Changing a nanobody against an EFTu/EF1A C-terminal domain protein

The target is the translation elongation factor EFTu/EF1A C-terminal domain-containing protein from a Flavobacteriales bacterium.

Target sequence: MSTSSEIFAQIAFLSTKNGGRSVPFGQGFSPKLVFDSSPCEYFTIFNLSDSDTLFPGDQIKLQLQIKGNPGIHLHKGASFILLEGQRTIGSGTIMDILSEQ

Starting nanobody, numbered sequentially along the chain: QVQLVESGGGLVQAGGSLRLSCAASGRTFSINILGWFRQAPGKEREFVAAIRASNGRTYYADSVKGRFTISRDNAKNTVYLQMNSLKPEDTAVYYCAASDIKILNPSTEKLYDYWGQGTQVTVSS

Predicted complex (target, then binder):
Amino acid sequence: MSTSSEIFAQIAFLSTKNGGRSVPFGQGFSPKLVFDSSPCEYFTIFNLSDSDTLFPGDQIKLQLQIKGNPGIHLHKGASFILLEGQRTIGSGTIMDILSEQ
Amino acid sequence: QVQLVESGGGLVQAGGSLRLSCAASGRTFSINILGWFRQAPGKEREFVAAIRASNGRTYYADSVKGRFTISRDNAKNTVYLQMNSLKPEDTAVYYCAASDIKILNPSTEKLYDYWGQGTQVTVSS
Repeated sequence: MSTSSEIFAQIAFLSTKNGGRSVPFGQGFSPKLVFDSSPCEYFTIFNLSDSDTLFPGDQIKLQLQIKGNPGIHLHKGASFILLEGQRTIGSGTIMDILSEQ
Repeated sequence: QVQLVESGGGLVQAGGSLRLSCAASGRTFSINILGWFRQAPGKEREFVAAIRASNGRTYYADSVKGRFTISRDNAKNTVYLQMNSLKPEDTAVYYCAASDIKILNPSTEKLYDYWGQGTQVTVSS
């Protein structure tokens, strides 16, 4: 049994100049998510179409999955950062929560 | 700030065609995506079609694929929905919507910021 949440989020990716990625984001893009209210890291699944490419510096709105159980940290308006390894590559907020499993 | 105004709705017989227009004004240079949604009486609003300003990529609901075509005239800041082979189930108020931020899920109405007032399309049998 997997535990996951479907959310709508607005995300701002760091530009390359500001320490973000130096290349576009590919289909296998799966950063870790850390809520501002907790040190815990959660895996994500982005719902990218093969026709849509994400670039460093982009600001986007999307639907994505958060794996695991964030509990009270997952709520509308919650802020978070995105990590690749130890590198912060972006930040965002929860716009809405579609489902929690 | 972006304003959207729909036109071109009306009464048409099943099998007929209509062309809807959505005129955009205001900060139109920042628009990333434009789309059409529709709401039939007693039903929730549903996605119809969308077009990305940056690359012209189009998206369609399964129920309209092959019958409807979305297109854009950048010079006029206008988006069109050509509706062919209309069916009674296409009867609805059609809304134009837009966002100035990239939306990766074009069918998701909650991600669109700007909305028109709607135009009625009635398809008689």

All structures and effects on binding here come from computer predictions, not measurements.

1. The starting nanobody, the current lead, has no reliable pose, so its Y59 (CDR2) and K102 (CDR3) have no known partners. Is Y59Q with K102V a good or a bad idea for binding? A bad one; predicted binding drops. The pose stays uncertain, and neither change can be blamed individually.

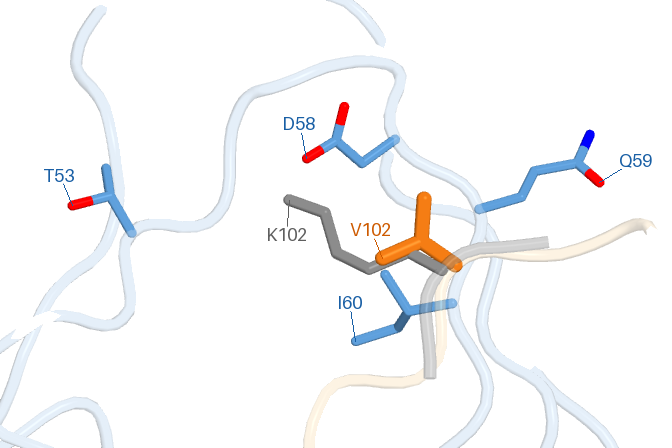
K102V near target T53, D58, Q59 and I60, with the old side chain gray, the new one orange and the target's residues blue. In every panel, a dashed line is a polar contact in that particular model; the description keeps to bonds found in a majority of the models.

2. The binder's L104, in CDR3, also lacks established contacts. Does the L104R mutant hold onto the target as well as the current lead? No, it is predicted to hold on less well. A positive charge replaces a hydrophobic side chain, but no dependable pose shows why that hurts.

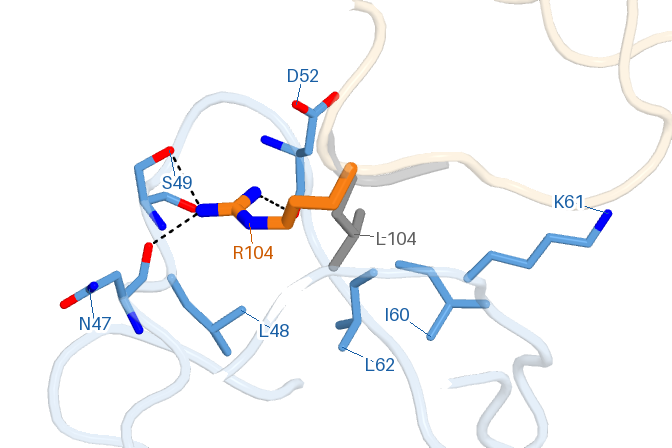
L104R near target L48, D52, I60, K61 and L62.

3. What happens to binding when K110N removes a positive charge from CDR3, at a position with no known partner? It likely stays put. The nanobody still has no settled placement, so this says little about the lysine's role.

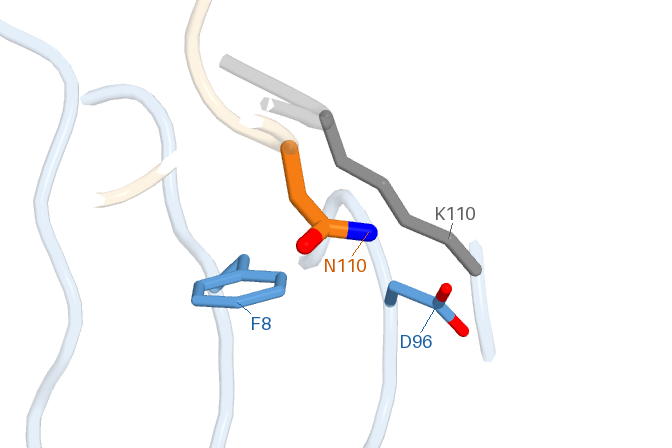
K110N near target F8 and D96.

4. Is L104E, which makes the same unplaced leucine acidic, a good or a bad idea? Neither, really. Predicted binding holds steady. Glutamate is tolerated better than arginine, but the pose remains too uncertain to explain why.

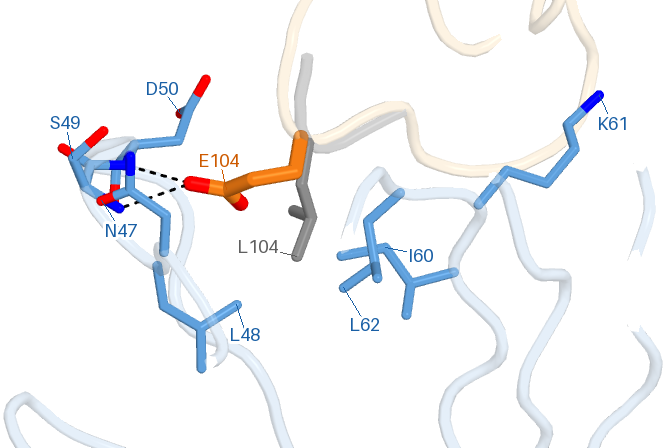
L104E near target N47, L48, I60, K61 and L62.

5. The binder's R52, in CDR2, has no defined contacts either. Does a mutant combining R52L with L104R hold on as well as the current lead? Yes, about as well, by prediction. Since L104R alone does worse, R52L may compensate, perhaps by restoring the net charge, though there is no trustworthy pose to confirm it.

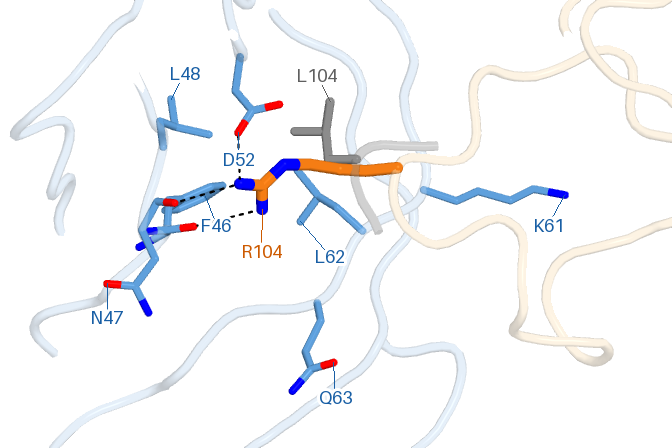
L104R near target F46, N47, L48, D52 and L62.

6. What happens to binding when S99Y puts an aromatic ring in place of a small CDR3 serine with no known partner? It likely goes down. The added bulk may be hard to accommodate, but the pose is still unresolved.

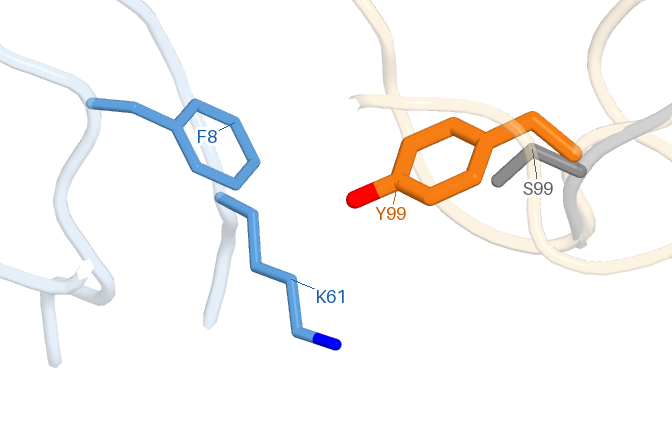
S99Y near target F8 and K61, with the old binder laid onto the new pose.

7. The binder's L111 is another CDR3 residue without established contacts. Is L111Q a good or a bad idea? A bad one; predicted affinity falls. No clear pose emerges, so a preference for a hydrophobic side chain here is only a guess.

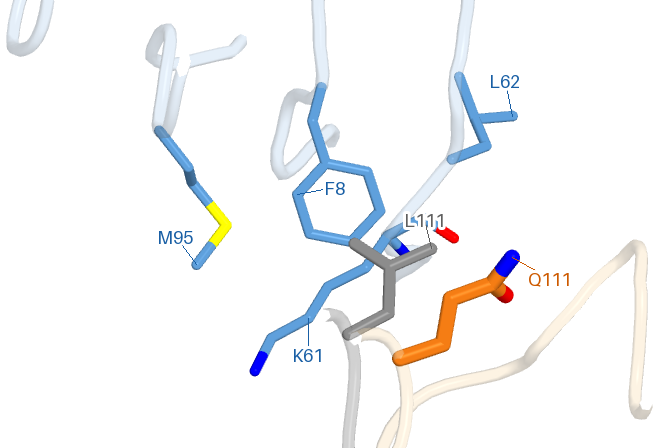
L111Q near target F8, K61, L62 and M95.

8. Does the nanobody hold on as well with both unplaced leucines changed, as L104R and L111Q? No, its modelled grip weakens, as with each change alone. The pose is again uncertain, and the starting sequence remains the current lead.

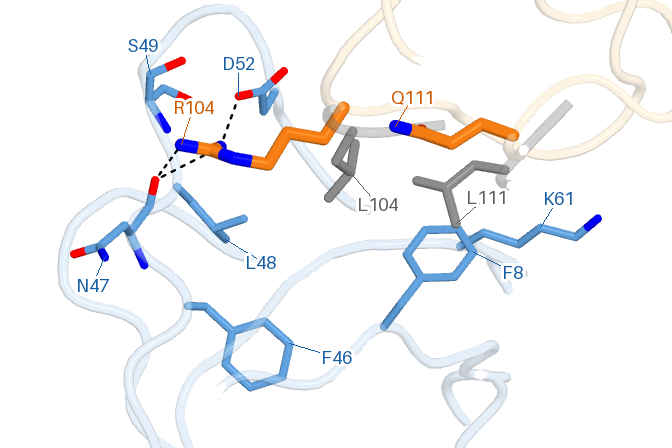
L104R and L111Q near target F8, F46, L48, D52 and K61.

9. What happens to binding with S99D and K102R together, at two CDR3 positions that have no defined partners? It likely goes far up, and this mutant becomes the current lead. A credible pose appears, with binder D99 lying against target K61 in a salt bridge. Binder R102 forms a salt bridge with target D58, hydrogen-bonds to the T53 backbone, rests on I60 and makes a backbone-to-backbone hydrogen bond with K61. Matching charges probably help anchor the loop along this target strand, though the credit cannot be divided between the changes.

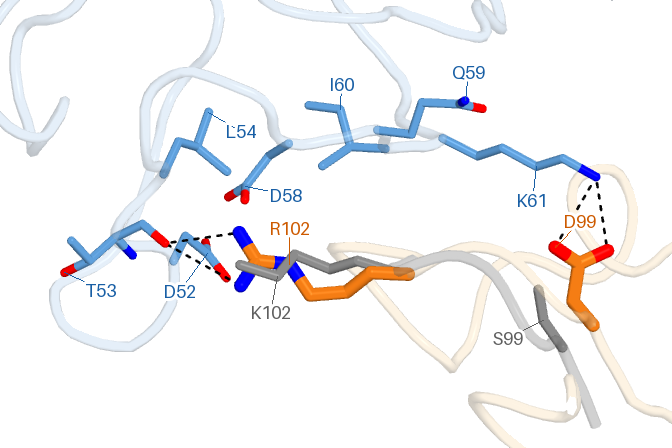
K102R and S99D near target T53, D58, I60 and K61.

10. Binder L104 now touches target L54 and L62 and shares a backbone hydrogen bond with K61. Is L104A a good or a bad idea? A good one; predicted affinity rises, and the change is carried forward. Alanine keeps the backbone bond and the L62 contact while trading L54 for I60. Binder R52 gains a salt bridge with target D52, and binder L111 leaves target L62. Leucine's shape may have kept the loop from seating well.

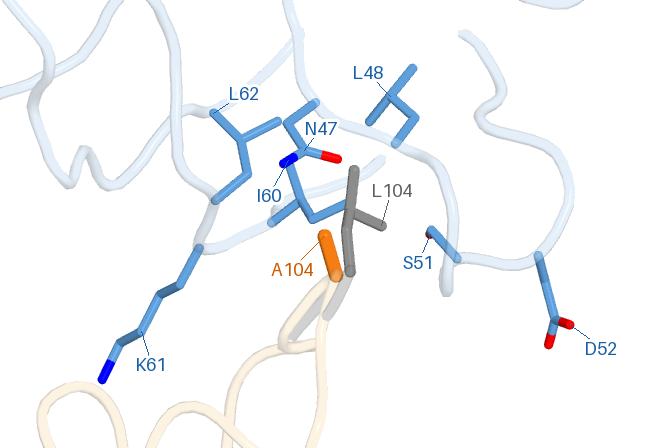
L104A near target L48, D52, I60, K61 and L62.

11. Binder N105, in CDR3, makes no consistent contact with the target. Does the N105L mutant hold on as well as the current lead? No, it is expected to hold on less well. Leucine reaches target S49, while binder K110 stops nestling against target D96. A small polar serine probably offers little reward for a hydrophobic neighbour.

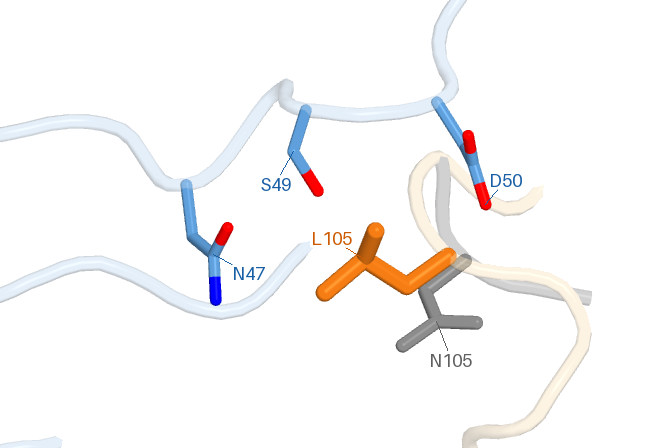
N105L near target N47, S49 and D50.

12. Binder I103, in CDR3, rests against target K61. What happens to binding in the I103E mutant? It likely goes far down, and the pose is no longer reliable. Although glutamate might seem a natural partner for lysine, this position probably needs nonpolar contact with the lysine's hydrocarbon stem.

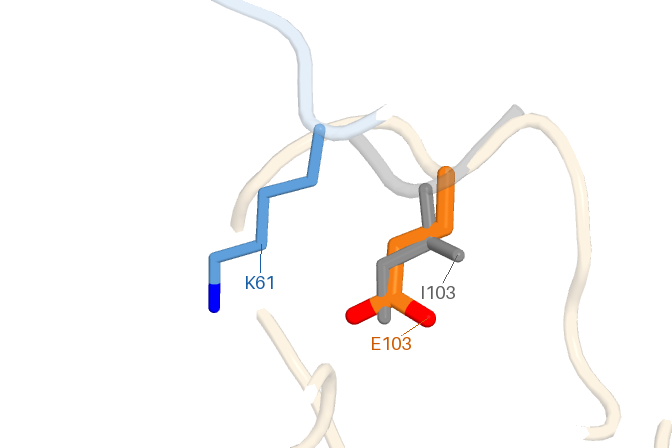
I103E near target K61.

13. In the current lead, binder R102 touches target L54 and I60, pairs with D58 and hydrogen-bonds to the backbones of T53 and K61. Is R102P a good or a bad idea? A bad one; predicted binding drops sharply. Of those contacts, only the K61 backbone bond survives. Binder I103 also loses target K61, and binder K110 loses both its close contact and its salt bridge with target D96. Proline removes the arginine's interactions and may distort the loop too.

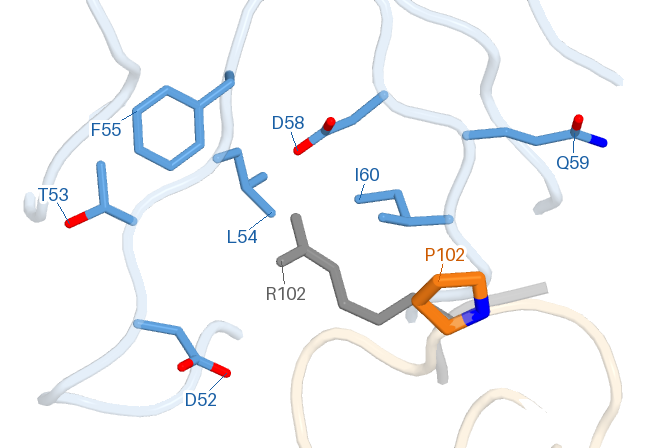
R102P near target T53, L54, D58 and I60.

14. Binder T108, in CDR3, sits against target F8. Does the T108S mutant hold on as well as the current lead? No, its predicted hold is weaker. Serine still touches F8, binder N105 gains a hydrogen bond to the target's Q63 backbone, and binder K110 fits less closely against target D96. The contacts give no clear explanation, though threonine's methyl group may suit the aromatic ring.

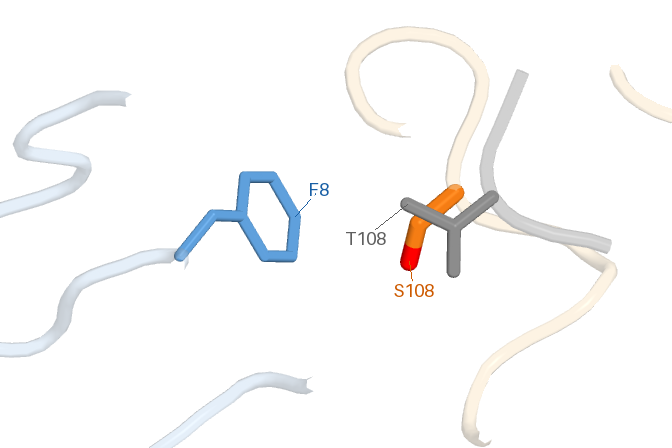
T108S near target F8.

15. Binder R57, in CDR2, forms a salt bridge with target D52, while binder R102 engages target T53, L54, D58, I60 and K61. What happens to binding with R57K and R102P together? It likely goes far down. K57 hydrogen-bonds to target S51 instead, and binder L111 regains target L62, but the losses seen with R102P alone all recur. Proline is probably enough to explain the fall, leaving the effect of R57K unclear.

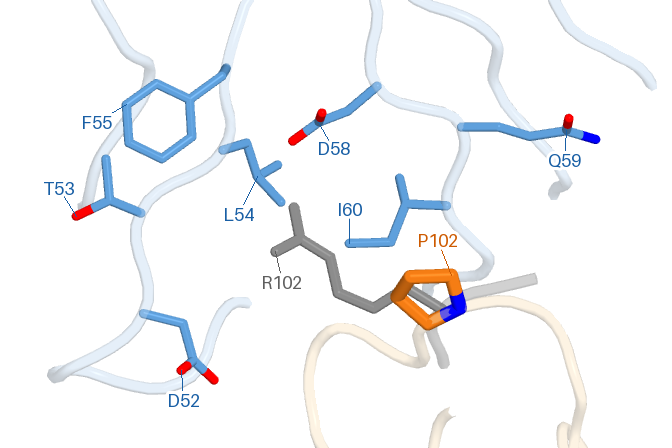
R102P near target D52, T53, L54, D58 and I60.

16. Is R102I, which puts a branched hydrophobic residue among those same five target partners, a good or a bad idea? A bad one; predicted binding drops, though less than with proline. Isoleucine touches target D58 and I60 and keeps the K61 backbone bond, but cannot make the salt bridge or the T53 hydrogen bond. Binder I103 and A104 lose their nonpolar contacts, while binder L111 regains target L62. Arginine's charged, hydrogen-bonding tip seems to supply something that bulk alone cannot.

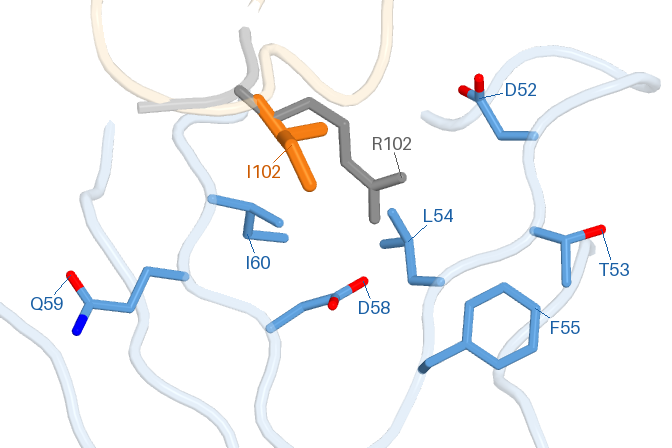
R102I near target T53, L54, D58 and I60.

17. Binder A104 touches target I60 and L62 and has a backbone hydrogen bond with K61. Does the A104I mutant hold on as well as the current lead? Yes, and even better, by prediction, so it becomes the current lead. Isoleucine keeps those contacts and adds target L48 and D52, and binder L111 returns to target L62. This comes despite binder R52 losing its salt bridge with target D52 and binder K110 sitting less snugly on target D96. Since alanine beats leucine and isoleucine beats alanine, shape probably matters more than size: branching nearer the backbone may fit this hydrophobic patch better.

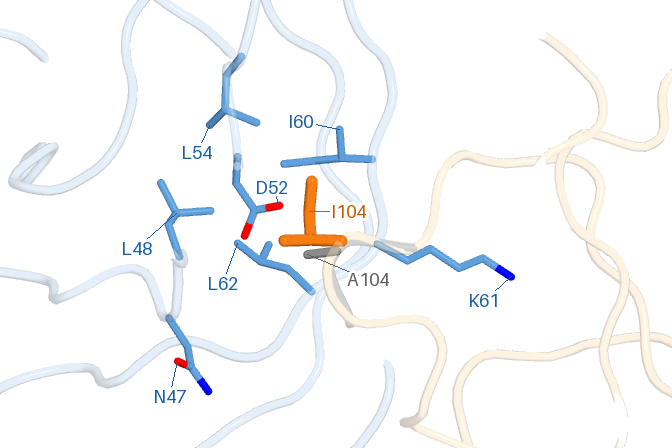
A104I near target L48, D52, I60, K61 and L62.

The best design carries S99D, K102R and L104I relative to the start. It has a confidently modelled interface and is predicted to bind far better than the starting nanobody.

Final sequence: QVQLVESGGGLVQAGGSLRLSCAASGRTFSINILGWFRQAPGKEREFVAAIRASNGRTYYADSVKGRFTISRDNAKNTVYLQMNSLKPEDTAVYYCAADDIRIINPSTEKLYDYWGQGTQVTVSS

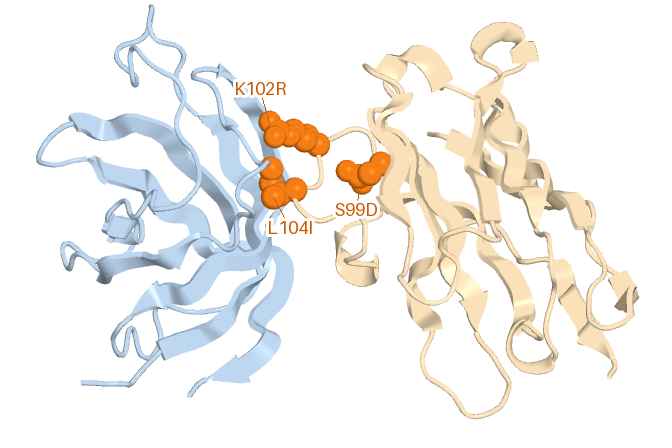
The whole final complex, with the target pale blue, the binder pale orange and the side chains that differ from the start as orange spheres.

The predictions favor a CDR3 that lies along the target strand from D58 to L62 and surrounds K61. That lysine takes backbone hydrogen bonds from binder R102, I104 and L111, salt bridges from D99 and D113, and nonpolar contact from I101, I103 and L111. Position 102 does best with arginine, reaching target D58 and the T53 backbone, and position 104 with isoleucine, meeting target L48, I60 and L62. An acid at 99 fits the model, although it is never tested alone.

Around this core, binder T108, K110 and L111 cover target F8, with K110 also pairing with target D96 and L111 touching target M95. Binder R57 adds a hydrogen bond to target S51.

The changes most worth avoiding are proline at 102 and glutamate at 103. Isoleucine at 102, leucine at 104 or 105, and serine at 108 also lower predicted binding. Tyrosine at 99, arginine at 104 and glutamine at 111 look unfavorable too, but are tested only in designs without a reliable pose.